The target is the PRD domain-containing protein of Lactobacillus gigeriorum, or perhaps one domain of it. The binder is a 93-residue minibinder. Structures and outcomes alike are computed, not measured: a model's own scoring of the interface stands in for a binding experiment.

Target sequence: MVLLLSKNAKDLLEKIHDSSLYLKVISFVQGLIDKNQLEPTEIQEKVLVNHLIEMVGRAKNGTALEEVDPVIFSNVSNSSLELADKVVKYIEKNIGKLSESEKYVLSIHFENMIIN

Starting design: SEESLELAMAILKALLKDVDGFIEEVEEKIKRLDELAEEDPDASDEIEEQKEREEFNLPQLKKFKDFIEDLLEEVEEEIEEARRRRRRRRRRR

Backbone model:
Amino acid sequence: MVLLLSKNAKDLLEKIHDSSLYLKVISFVQGLIDKNQLEPTEIQEKVLVNHLIEMVGRAKNGTALEEVDPVIFSNVSNSSLELADKVVKYIEKNIGKLSESEKYVLSIHFENMIIN
Amino acid sequence: SEESLELAMAILKALLKDVDGFIEEVEEKIKRLDELAEEDPDASDEIEEQKEREEFNLPQLKKFKDFIEDLLEEVEEEIEEARRRRRRRRRRR
Repeated sequence: MVLLLSKNAKDLLEKIHDSSLYLKVISFVQGLIDKNQLEPTEIQEKVLVNHLIEMVGRAKNGTALEEVDPVIFSNVSNSSLELADKVVKYIEKNIGKLSESEKYVLSIHFENMIIN
Repeated sequence: SEESLELAMAILKALLKDVDGFIEEVEEKIKRLDELAEEDPDASDEIEEQKEREEFNLPQLKKFKDFIEDLLEEVEEEIEEARRRRRRRRRRR
């Protein structure tokens, strides 16, 4: 049983005709958050869920973010990068191709939760 | 490369636009709650509770925005350094 993390995640998914893949990714990420004992605030969850919905859409449409030089993300913790990598790999296995840039951008969201 | 850095800048700016959208939504909700409280001076505890939640949300969004802006500043500095290197190479010819 997977519940939406916040009221706003539910609102965002209402506009999507077939939300099953989106819910799978959100559920997977909730599992990562719980396993790693992160405690995101309600607004951090909403911002993250909005980003996850965009990532799934890009994977479905084959419009992954273009590759960038990772040097600008050198201050993001290894923990945040590892979490983001797991999400990217999950999406690639189940939905469609993404890019290394997707990992780096998503890691900013996890880093924000860690520095609470 | 300079091209790769410019792509990173565009991606970070798009992320800032999304965060600014959340900030605007929160600010608009606070404004509406203030208007409701003024229209009904006996405003319920519910209006105050909603306002407190949004007032908690707003600084968290702004902190996230600041983090992204710091990354963007680093990208802009790297782009400027790359441009200086290219100008130096042209002068050596």

The starting binder lays two helices against the target. On helix 1, Leu7, Ala8 and Ile11 pack along the target loop from Leu65 to Val68, and the Ser4 side chain hydrogen-bonds to the backbone of Asp69. Further along, Phe22 rests on Lys46, Val47 and Asn50, and Glu25 forms a salt bridge with Lys46. Asp18 sits near Glu54, a pairing of like charges. On helix 2, Asn57, Gln60 and Leu61 meet Ile43, while Phe64, Phe67 and Leu71 cover the target helix around Ile108. Val75 reaches Ile72. In each round, changes are made to the template, the best design so far.

**Round 1: positions 1, 7, 15 and 71**

The changes are Ser1→Ala, Leu7→Met, Leu15→Tyr and Leu71→Asn. In the template, Ser1 grazes the target's Asp69, Leu7 packs on Glu66, Leu15 lightly touches Val105, Ile108 and His109, and Leu71 packs on Ile108.

Looking at the four together, the predicted binding verdict is strongly unfavorable, and the starting design remains the template. The model no longer places the complex with confidence, so no new contacts can be read. Polar Asn71 may suit nonpolar Ile108 poorly, but nothing here isolates it.

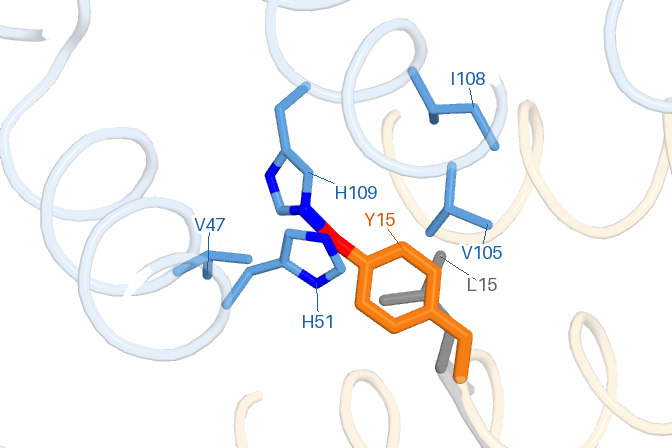
Leu15→Tyr on the binder, with the old side chain in gray, the new one in orange, and target residues Val47, His51, Val105, Ile108 and His109 in blue. The close-ups each come from a single predicted structure, whose polar contacts are dashed; the text follows the consensus of the predictions, so the two can differ.

**Round 2: positions 7, 57, 67 and 75**

The changes are Leu7→Tyr, Asn57→Ile, Phe67→His and Val75→Tyr. Leu7 lies on the target's Glu66, Asn57 on Ile43, Phe67 on Ile108 and Glu111, and Val75 on Ile72.

Note: this set is expected to weaken the complex with the target greatly, and the template stands. Again the modelled pose is too uncertain to give contacts. One possible factor is His67, whose ring is more polar than that of Phe beside Ile108; the other three changes are equally open to suspicion.

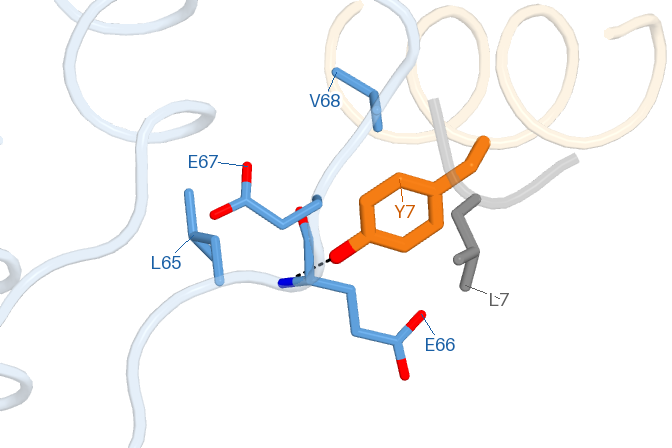
Leu7→Tyr on the binder, near target residues Leu65, Glu66, Glu67 and Val68.

**Round 3: positions 4 and 78**

The changes are Ser4→Arg + Glu78→Leu. Ser4, near the start of helix 1, hydrogen-bonds through its side chain to the backbone of the target's Asp69. Glu78, late in helix 2, has no steady contact.

Once both are made, the binder will, by prediction, grip the target more tightly than the running best does, and the pair is carried forward. The Arg4 side chain bonds to the Val68 backbone and packs on Val68 and Asp69, while its backbone pairs with that of Asp69. Leu78 only grazes Val71 and Ile72. Nearby, the Ser1 backbone bonds to Asp69, Leu5 packs on Asp69, and Leu12 reaches Ile72. Arginine's positive charge probably suits acidic Asp69.

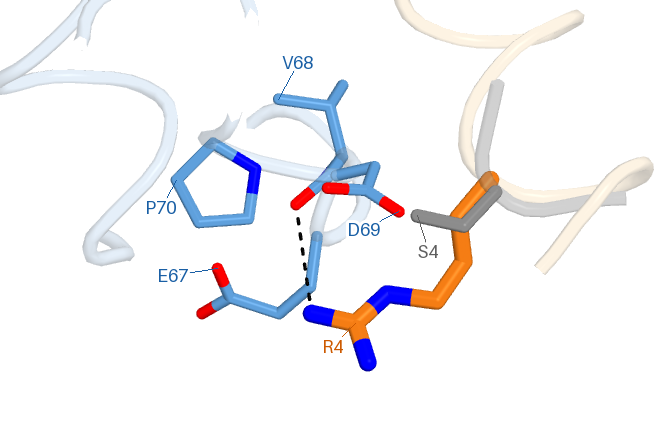
Ser4→Arg on the binder, near target residues Glu67, Val68, Asp69 and Pro70.

**Round 4: positions 63 and 74**

The changes are Lys63→Val + Glu74→Arg, both on helix 2. Lys63 brushes the target's Ile115 and Asn116; Glu74 packs on Ile72.

Looking at this pair, the predicted binding verdict is neutral, and the template is kept. Val63 has no steady contact. Arg74 still packs on Ile72 and adds side-chain hydrogen bonds to the Val71 backbone and to Ser74, but Leu12 lets go of Ile72. The gains at position 74 may be offset by the losses elsewhere.

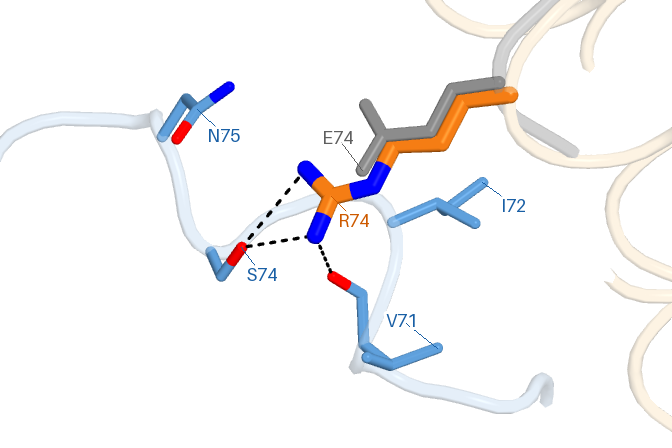
Glu74→Arg on the binder, near target residues Val71, Ile72, Ser74 and Asn75.

**Round 5: positions 57 and 61**

The changes are Asn57→Leu + Leu61→Phe. These helix 2 neighbors both pack on the target's Ile43.

Note: the pair is expected to weaken the complex with the target severely, so it is dropped. The model offers no reliable placement. Both new side chains are bulkier than the old, and crowding against Ile43 is a reasonable guess, though the pair cannot say which residue matters more.

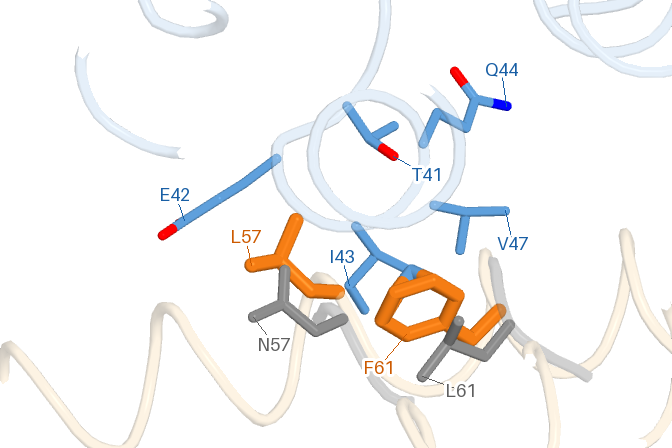
Asn57→Leu and Leu61→Phe on the binder, near target residues Thr41, Glu42, Ile43, Gln44 and Val47.

**Round 6: positions 8 and 18**

The changes are Ala8→Phe + Asp18→Asn, both on helix 1. Ala8 packs on the target's Val68, and Asp18 sits close to Glu54, negative beside negative.

Once both are made, the binder will, by prediction, grip the target far more loosely than the running best does, and the template is unchanged. No trustworthy contacts remain to inspect. Phe8 is much larger than Ala, so it may not fit in the space beside Val68.

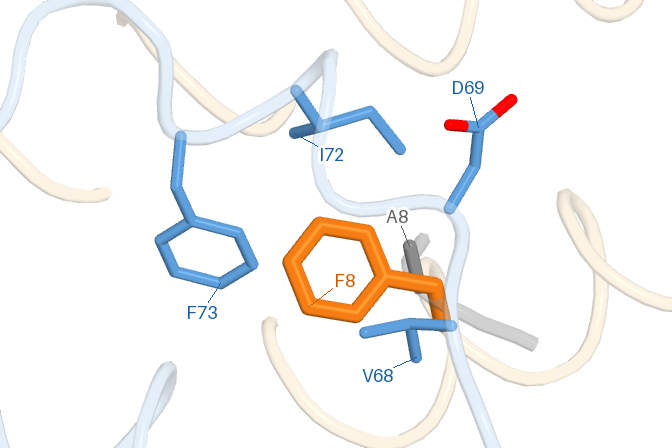
Ala8→Phe on the binder, near target residues Val68, Asp69, Ile72 and Phe73.

**Round 7: positions 5 and 18**

The changes are Leu5→Phe + Asp18→Glu. Leu5 packs on the target's Asp69; Asp18 again faces Glu54.

Looking at the two, the predicted binding verdict is heavily unfavorable, and neither is kept. Phe5 touches Asp69 and Val71, and Glu18 leaves the like charges together. Meanwhile the Ser1 backbone bond to Asp69 disappears, as do Arg4's packing on Val68 and its backbone pairing with Asp69. The larger Phe5 may disturb this end of the helix.

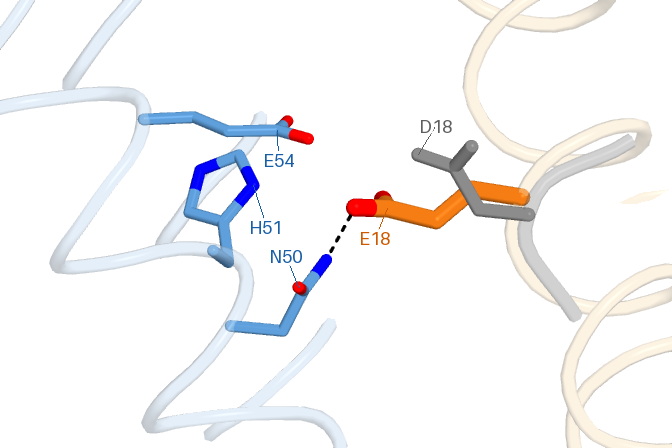
Asp18→Glu on the binder, near target residues Asn50, His51 and Glu54.

**Round 8: positions 74 and 78**

The changes are Glu74→Ala + Leu78→Arg. Glu74 packs on the target's Ile72, and Leu78 grazes Val71 and Ile72.

Note: the pair is expected to leave the complex with the target essentially unchanged, and the template stays. Ala74 loses its steady contact, while Arg78 packs on Val71. Arg4's side-chain bond to the Val68 backbone is also lost. Small gains and losses may simply cancel.

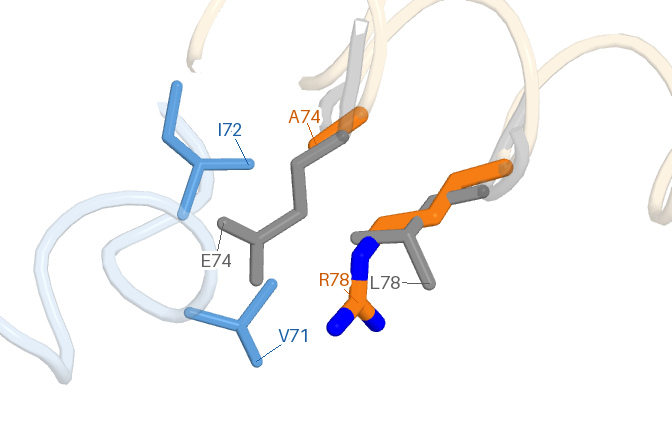
Glu74→Ala and Leu78→Arg on the binder, near target residues Val71 and Ile72.

**Round 9: positions 57 and 74**

The changes are Asn57→Ala + Glu74→Arg. Asn57 packs on the target's Ile43, Glu74 on Ile72.

Once both are made, the binder will, by prediction, grip the target more tightly than the running best does, and both enter the template. Ala57 still packs on Ile43. Arg74 keeps Ile72 and bonds through its side chain to the Val71 backbone and Ser74. Yet Arg4 loses its hydrogen bonds to Val68 and Asp69, and Phe56 leaves Thr41, so the contacts explain the gain only in part. Small, nonpolar Ala57 may suit Ile43 better than polar Asn.

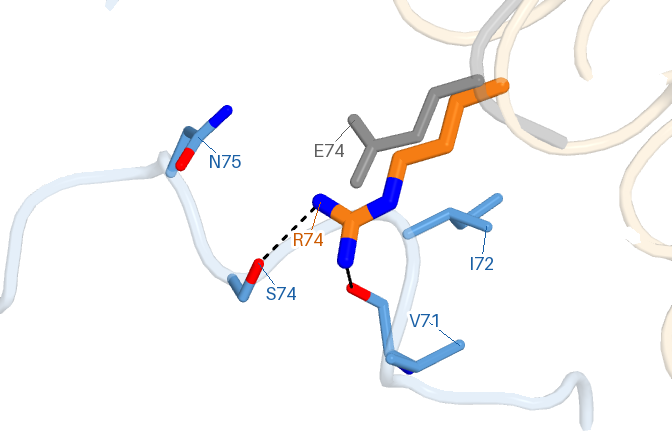
Glu74→Arg on the binder, near target residues Val71, Ile72, Ser74 and Asn75.

**Round 10: positions 18 and 60**

The changes are Asp18→Asn + Gln60→Thr. Asp18 sits near the target's Glu54; Gln60 hydrogen-bonds to Thr41 and packs on Thr41 and Ile43.

Looking at this pair, the predicted binding verdict is neutral, and the template is retained. Asn18 now hydrogen-bonds to Glu54, whereas Thr60 gives up Thr41 and packs on Ile43 and Gln44. Relief from the like charges may be paid for by the shorter side chain at 60. Asn18 also featured in Round 6, so its tolerance here shifts suspicion there toward Phe8.

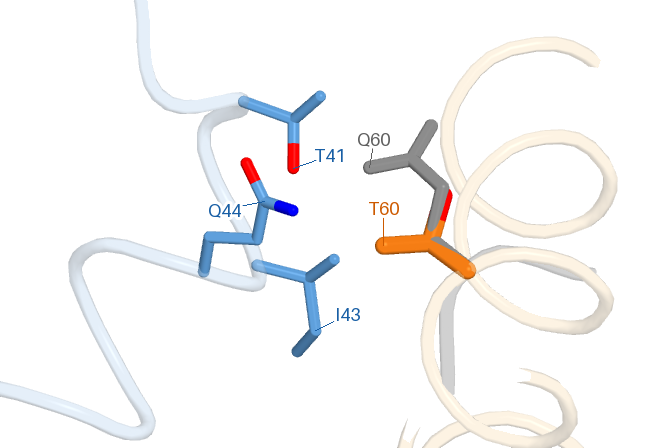
Gln60→Thr on the binder, near target residues Thr41, Ile43 and Gln44.

**Round 11: positions 4 and 53**

The changes are Arg4→Lys + Arg53→Lys. Arg4 packs on the target's Val68 and Asp69, and Arg53 just reaches Glu42.

Note: these swaps are expected to leave the complex with the target about as it was, and they are not carried forward. Lys4 keeps the packing and regains a backbone pairing with Asp69; Lys53 has no steady contact. Both changes preserve positive charge, which probably explains the small effect.

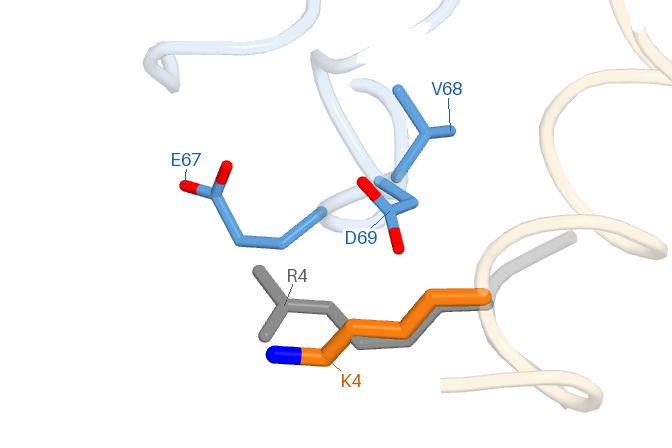
Arg4→Lys on the binder, near target residues Glu67, Val68 and Asp69.

**Round 12: positions 11 and 25**

The changes are Ile11→Asn + Glu25→Tyr. On helix 1, Ile11 packs on the target's Leu65, and Glu25 forms a salt bridge with Lys46.

Once both are made, the binder will, by prediction, grip the target much more loosely than the running best does, and the template survives intact. The model cannot settle on a placement. Each change gives up a chemical match, nonpolar with nonpolar or negative with positive, but their shares remain unknown.

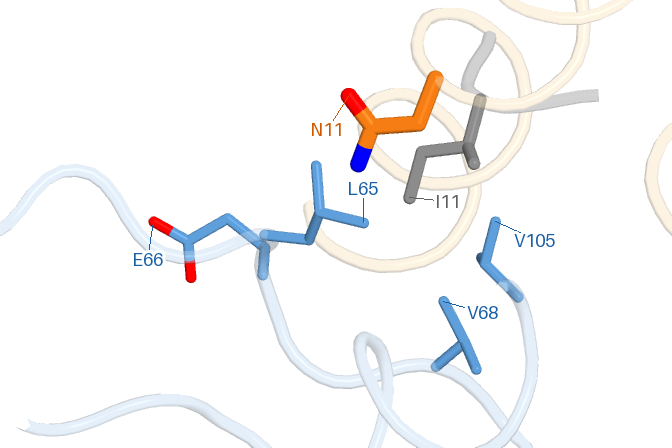
Ile11→Asn on the binder, near target residues Leu65, Glu66, Val68 and Val105.

**Round 13: positions 61 and 74**

The changes are Leu61→Phe + Arg74→Met. Leu61 packs on the target's Ile43. Arg74 packs on Ile72 and hydrogen-bonds to the Val71 backbone and Ser74.

Looking at the two, the predicted binding verdict is sharply unfavorable, so the template holds. No dependable pose emerges. Phe61 also appears in Round 5's failed pair, which makes its extra bulk a plausible common cause, but Met74 is not cleared.

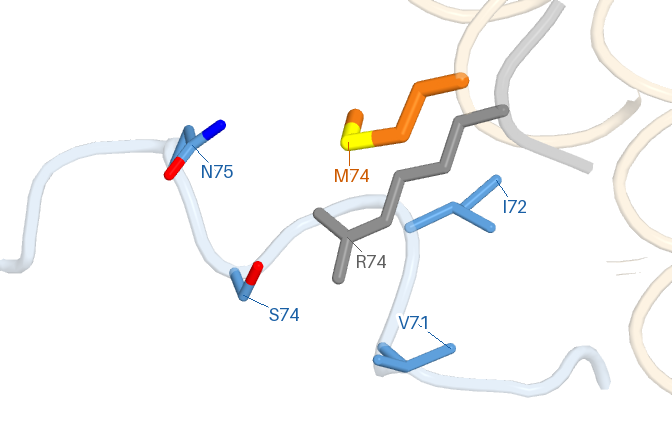
Arg74→Met on the binder, near target residues Val71, Ile72, Ser74 and Asn75.

**Round 14: positions 18 and 61**

The changes are Asp18→Ala + Leu61→Ile. Asp18 lies by the target's Glu54, Leu61 on Ile43.

Note: the pair is expected to weaken the complex with the target by a wide margin, and it is set aside. Ala18 has no steady contact, which also removes the like-charge pairing. Ile61 still packs on Ile43, but neighboring Gln60 no longer does. These modest shifts do not explain so large a predicted loss.

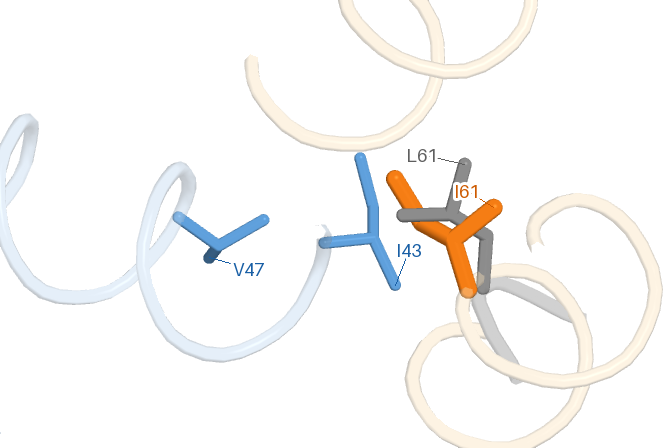
Leu61→Ile on the binder, near target residues Ile43 and Val47.

**Round 15: positions 4, 57, 64 and 78**

The changes are Arg4→Lys, Ala57→Val, Phe64→Trp and Leu78→Glu. Arg4 packs on the target's Val68 and Asp69, Ala57 on Ile43, and Phe64 on Val47, Ile108, His109 and Asn112. Leu78 grazes Val71 and Ile72.

Once all four are made, the binder will, by prediction, grip the target far more loosely than the running best does, and the template does not move. Its new contacts cannot be read with confidence. Lys4 is tolerated in Round 11, so the other three are likelier culprits; bulkier Trp64 may crowd its neighbors.

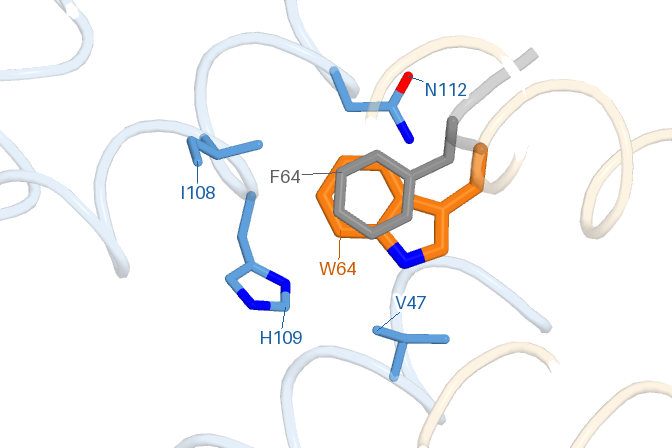
Phe64→Trp on the binder, near target residues Val47, Ile108, His109 and Asn112.

**Round 16: positions 8 and 75**

The changes are Ala8→Gly + Val75→Ala. Ala8 packs on the target's Val68, Val75 on Ile72.

Looking at this pair, the predicted binding verdict is favorable, and both join the template. Gly8 only skims Val68 and Ile72, while Ala75 still packs on Ile72. Around them, Arg4 regains its backbone pairing with Asp69, Leu5 reaches Ile72, and Leu12 packs on Phe73. Smaller side chains may let the neighbors settle closer.

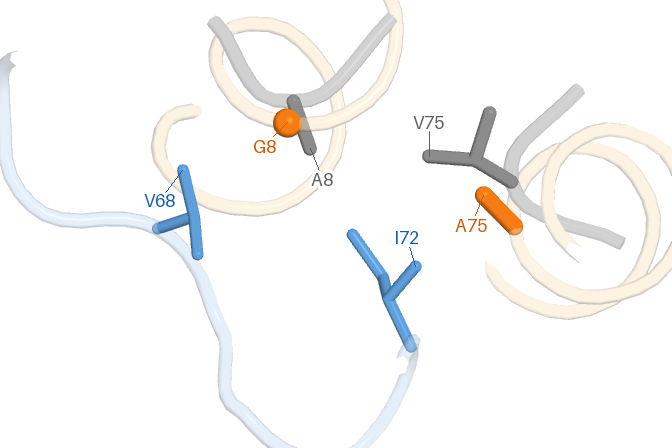
Ala8→Gly and Val75→Ala on the binder, near target residues Val68 and Ile72.

**Round 17: positions 7, 15, 64 and 68**

The changes are Leu7→Ala, Leu15→Phe, Phe64→Leu and Ile68→Val. Leu7 packs on the target's Glu66; Leu15 lightly meets Val105, Ile108 and His109; Phe64 covers Val47, Ile108, His109 and Asn112; Ile68 grazes Ile108.

Note: the set is expected to strengthen the complex with the target, and it becomes the template. Phe15 now packs firmly on Val105, Ile108 and His109, while Leu64 keeps only Asn112. Ala7 skims Glu66, Glu67 and Val68, Val68 of the binder still grazes Ile108, and Arg4 adds Glu67. The larger aromatic at 15 may make up for the smaller residue at 64.

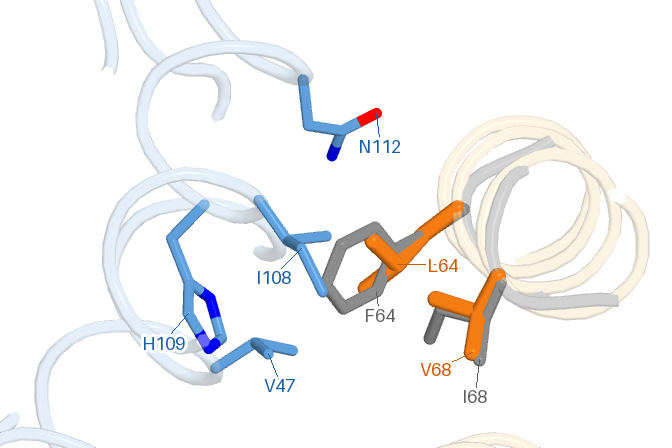
Phe64→Leu and Ile68→Val on the binder, near target residues Val47, Ile108, His109 and Asn112.

**The final design**

The last template is the overall best, predicted to bind far better than the starting design.

Final design: SEERLEAGMAILKAFLKDVDGFIEEVEEKIKRLDELAEEDPDASDEIEEQKEREEFALPQLKKLKDFVEDLLERAEELIEEARRRRRRRRRRR

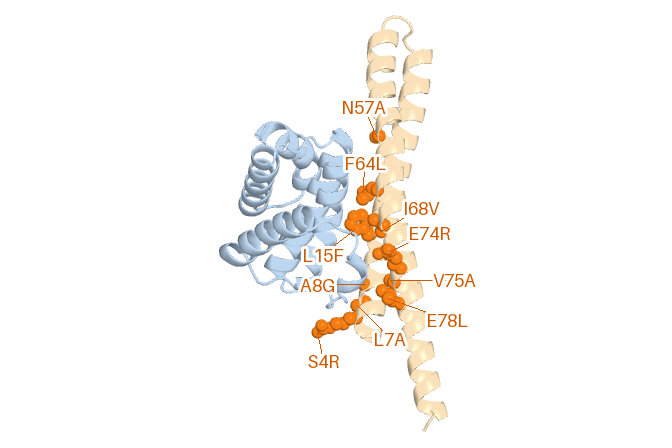
The whole final complex, with the target in pale blue, the binder in pale orange, and side chains that differ from the start as orange spheres.

**What this target wants from a binder**

The predictions favor a positive residue at position 4, beside the target's Val68 and acidic Asp69; Arg and Lys fare about equally there. They favor small residues at 8, 57 and 75: Gly or Ala keeps company with gains, while every larger replacement tried falls in a failed round. Those rounds hold other changes too, so crowding remains an inference.

Nonpolar side chains carry much of the rest. Ile11 meets Leu65 and Val105, Phe22 covers Val47, and Phe67 and Leu71 cover Ile108. Phe15 with Leu64 is the favored pairing near His109 and Asn112, though the two were never tested apart. Leu61 is best left alone, since both Phe and Ile there accompany large losses.

For polar contacts, Glu25 matches Lys46, and Arg74 bonds with Ser74 and Asn75, although position 74 also tolerates Ala. Asp18 remains an unresolved like-charge neighbor of Glu54: Asn is tolerated there, without a clear gain. What to avoid, on this evidence, is bulk beside Ile43 and Val68, and polar replacements at positions 11, 67 and 71, with the caution that none of these was tested alone.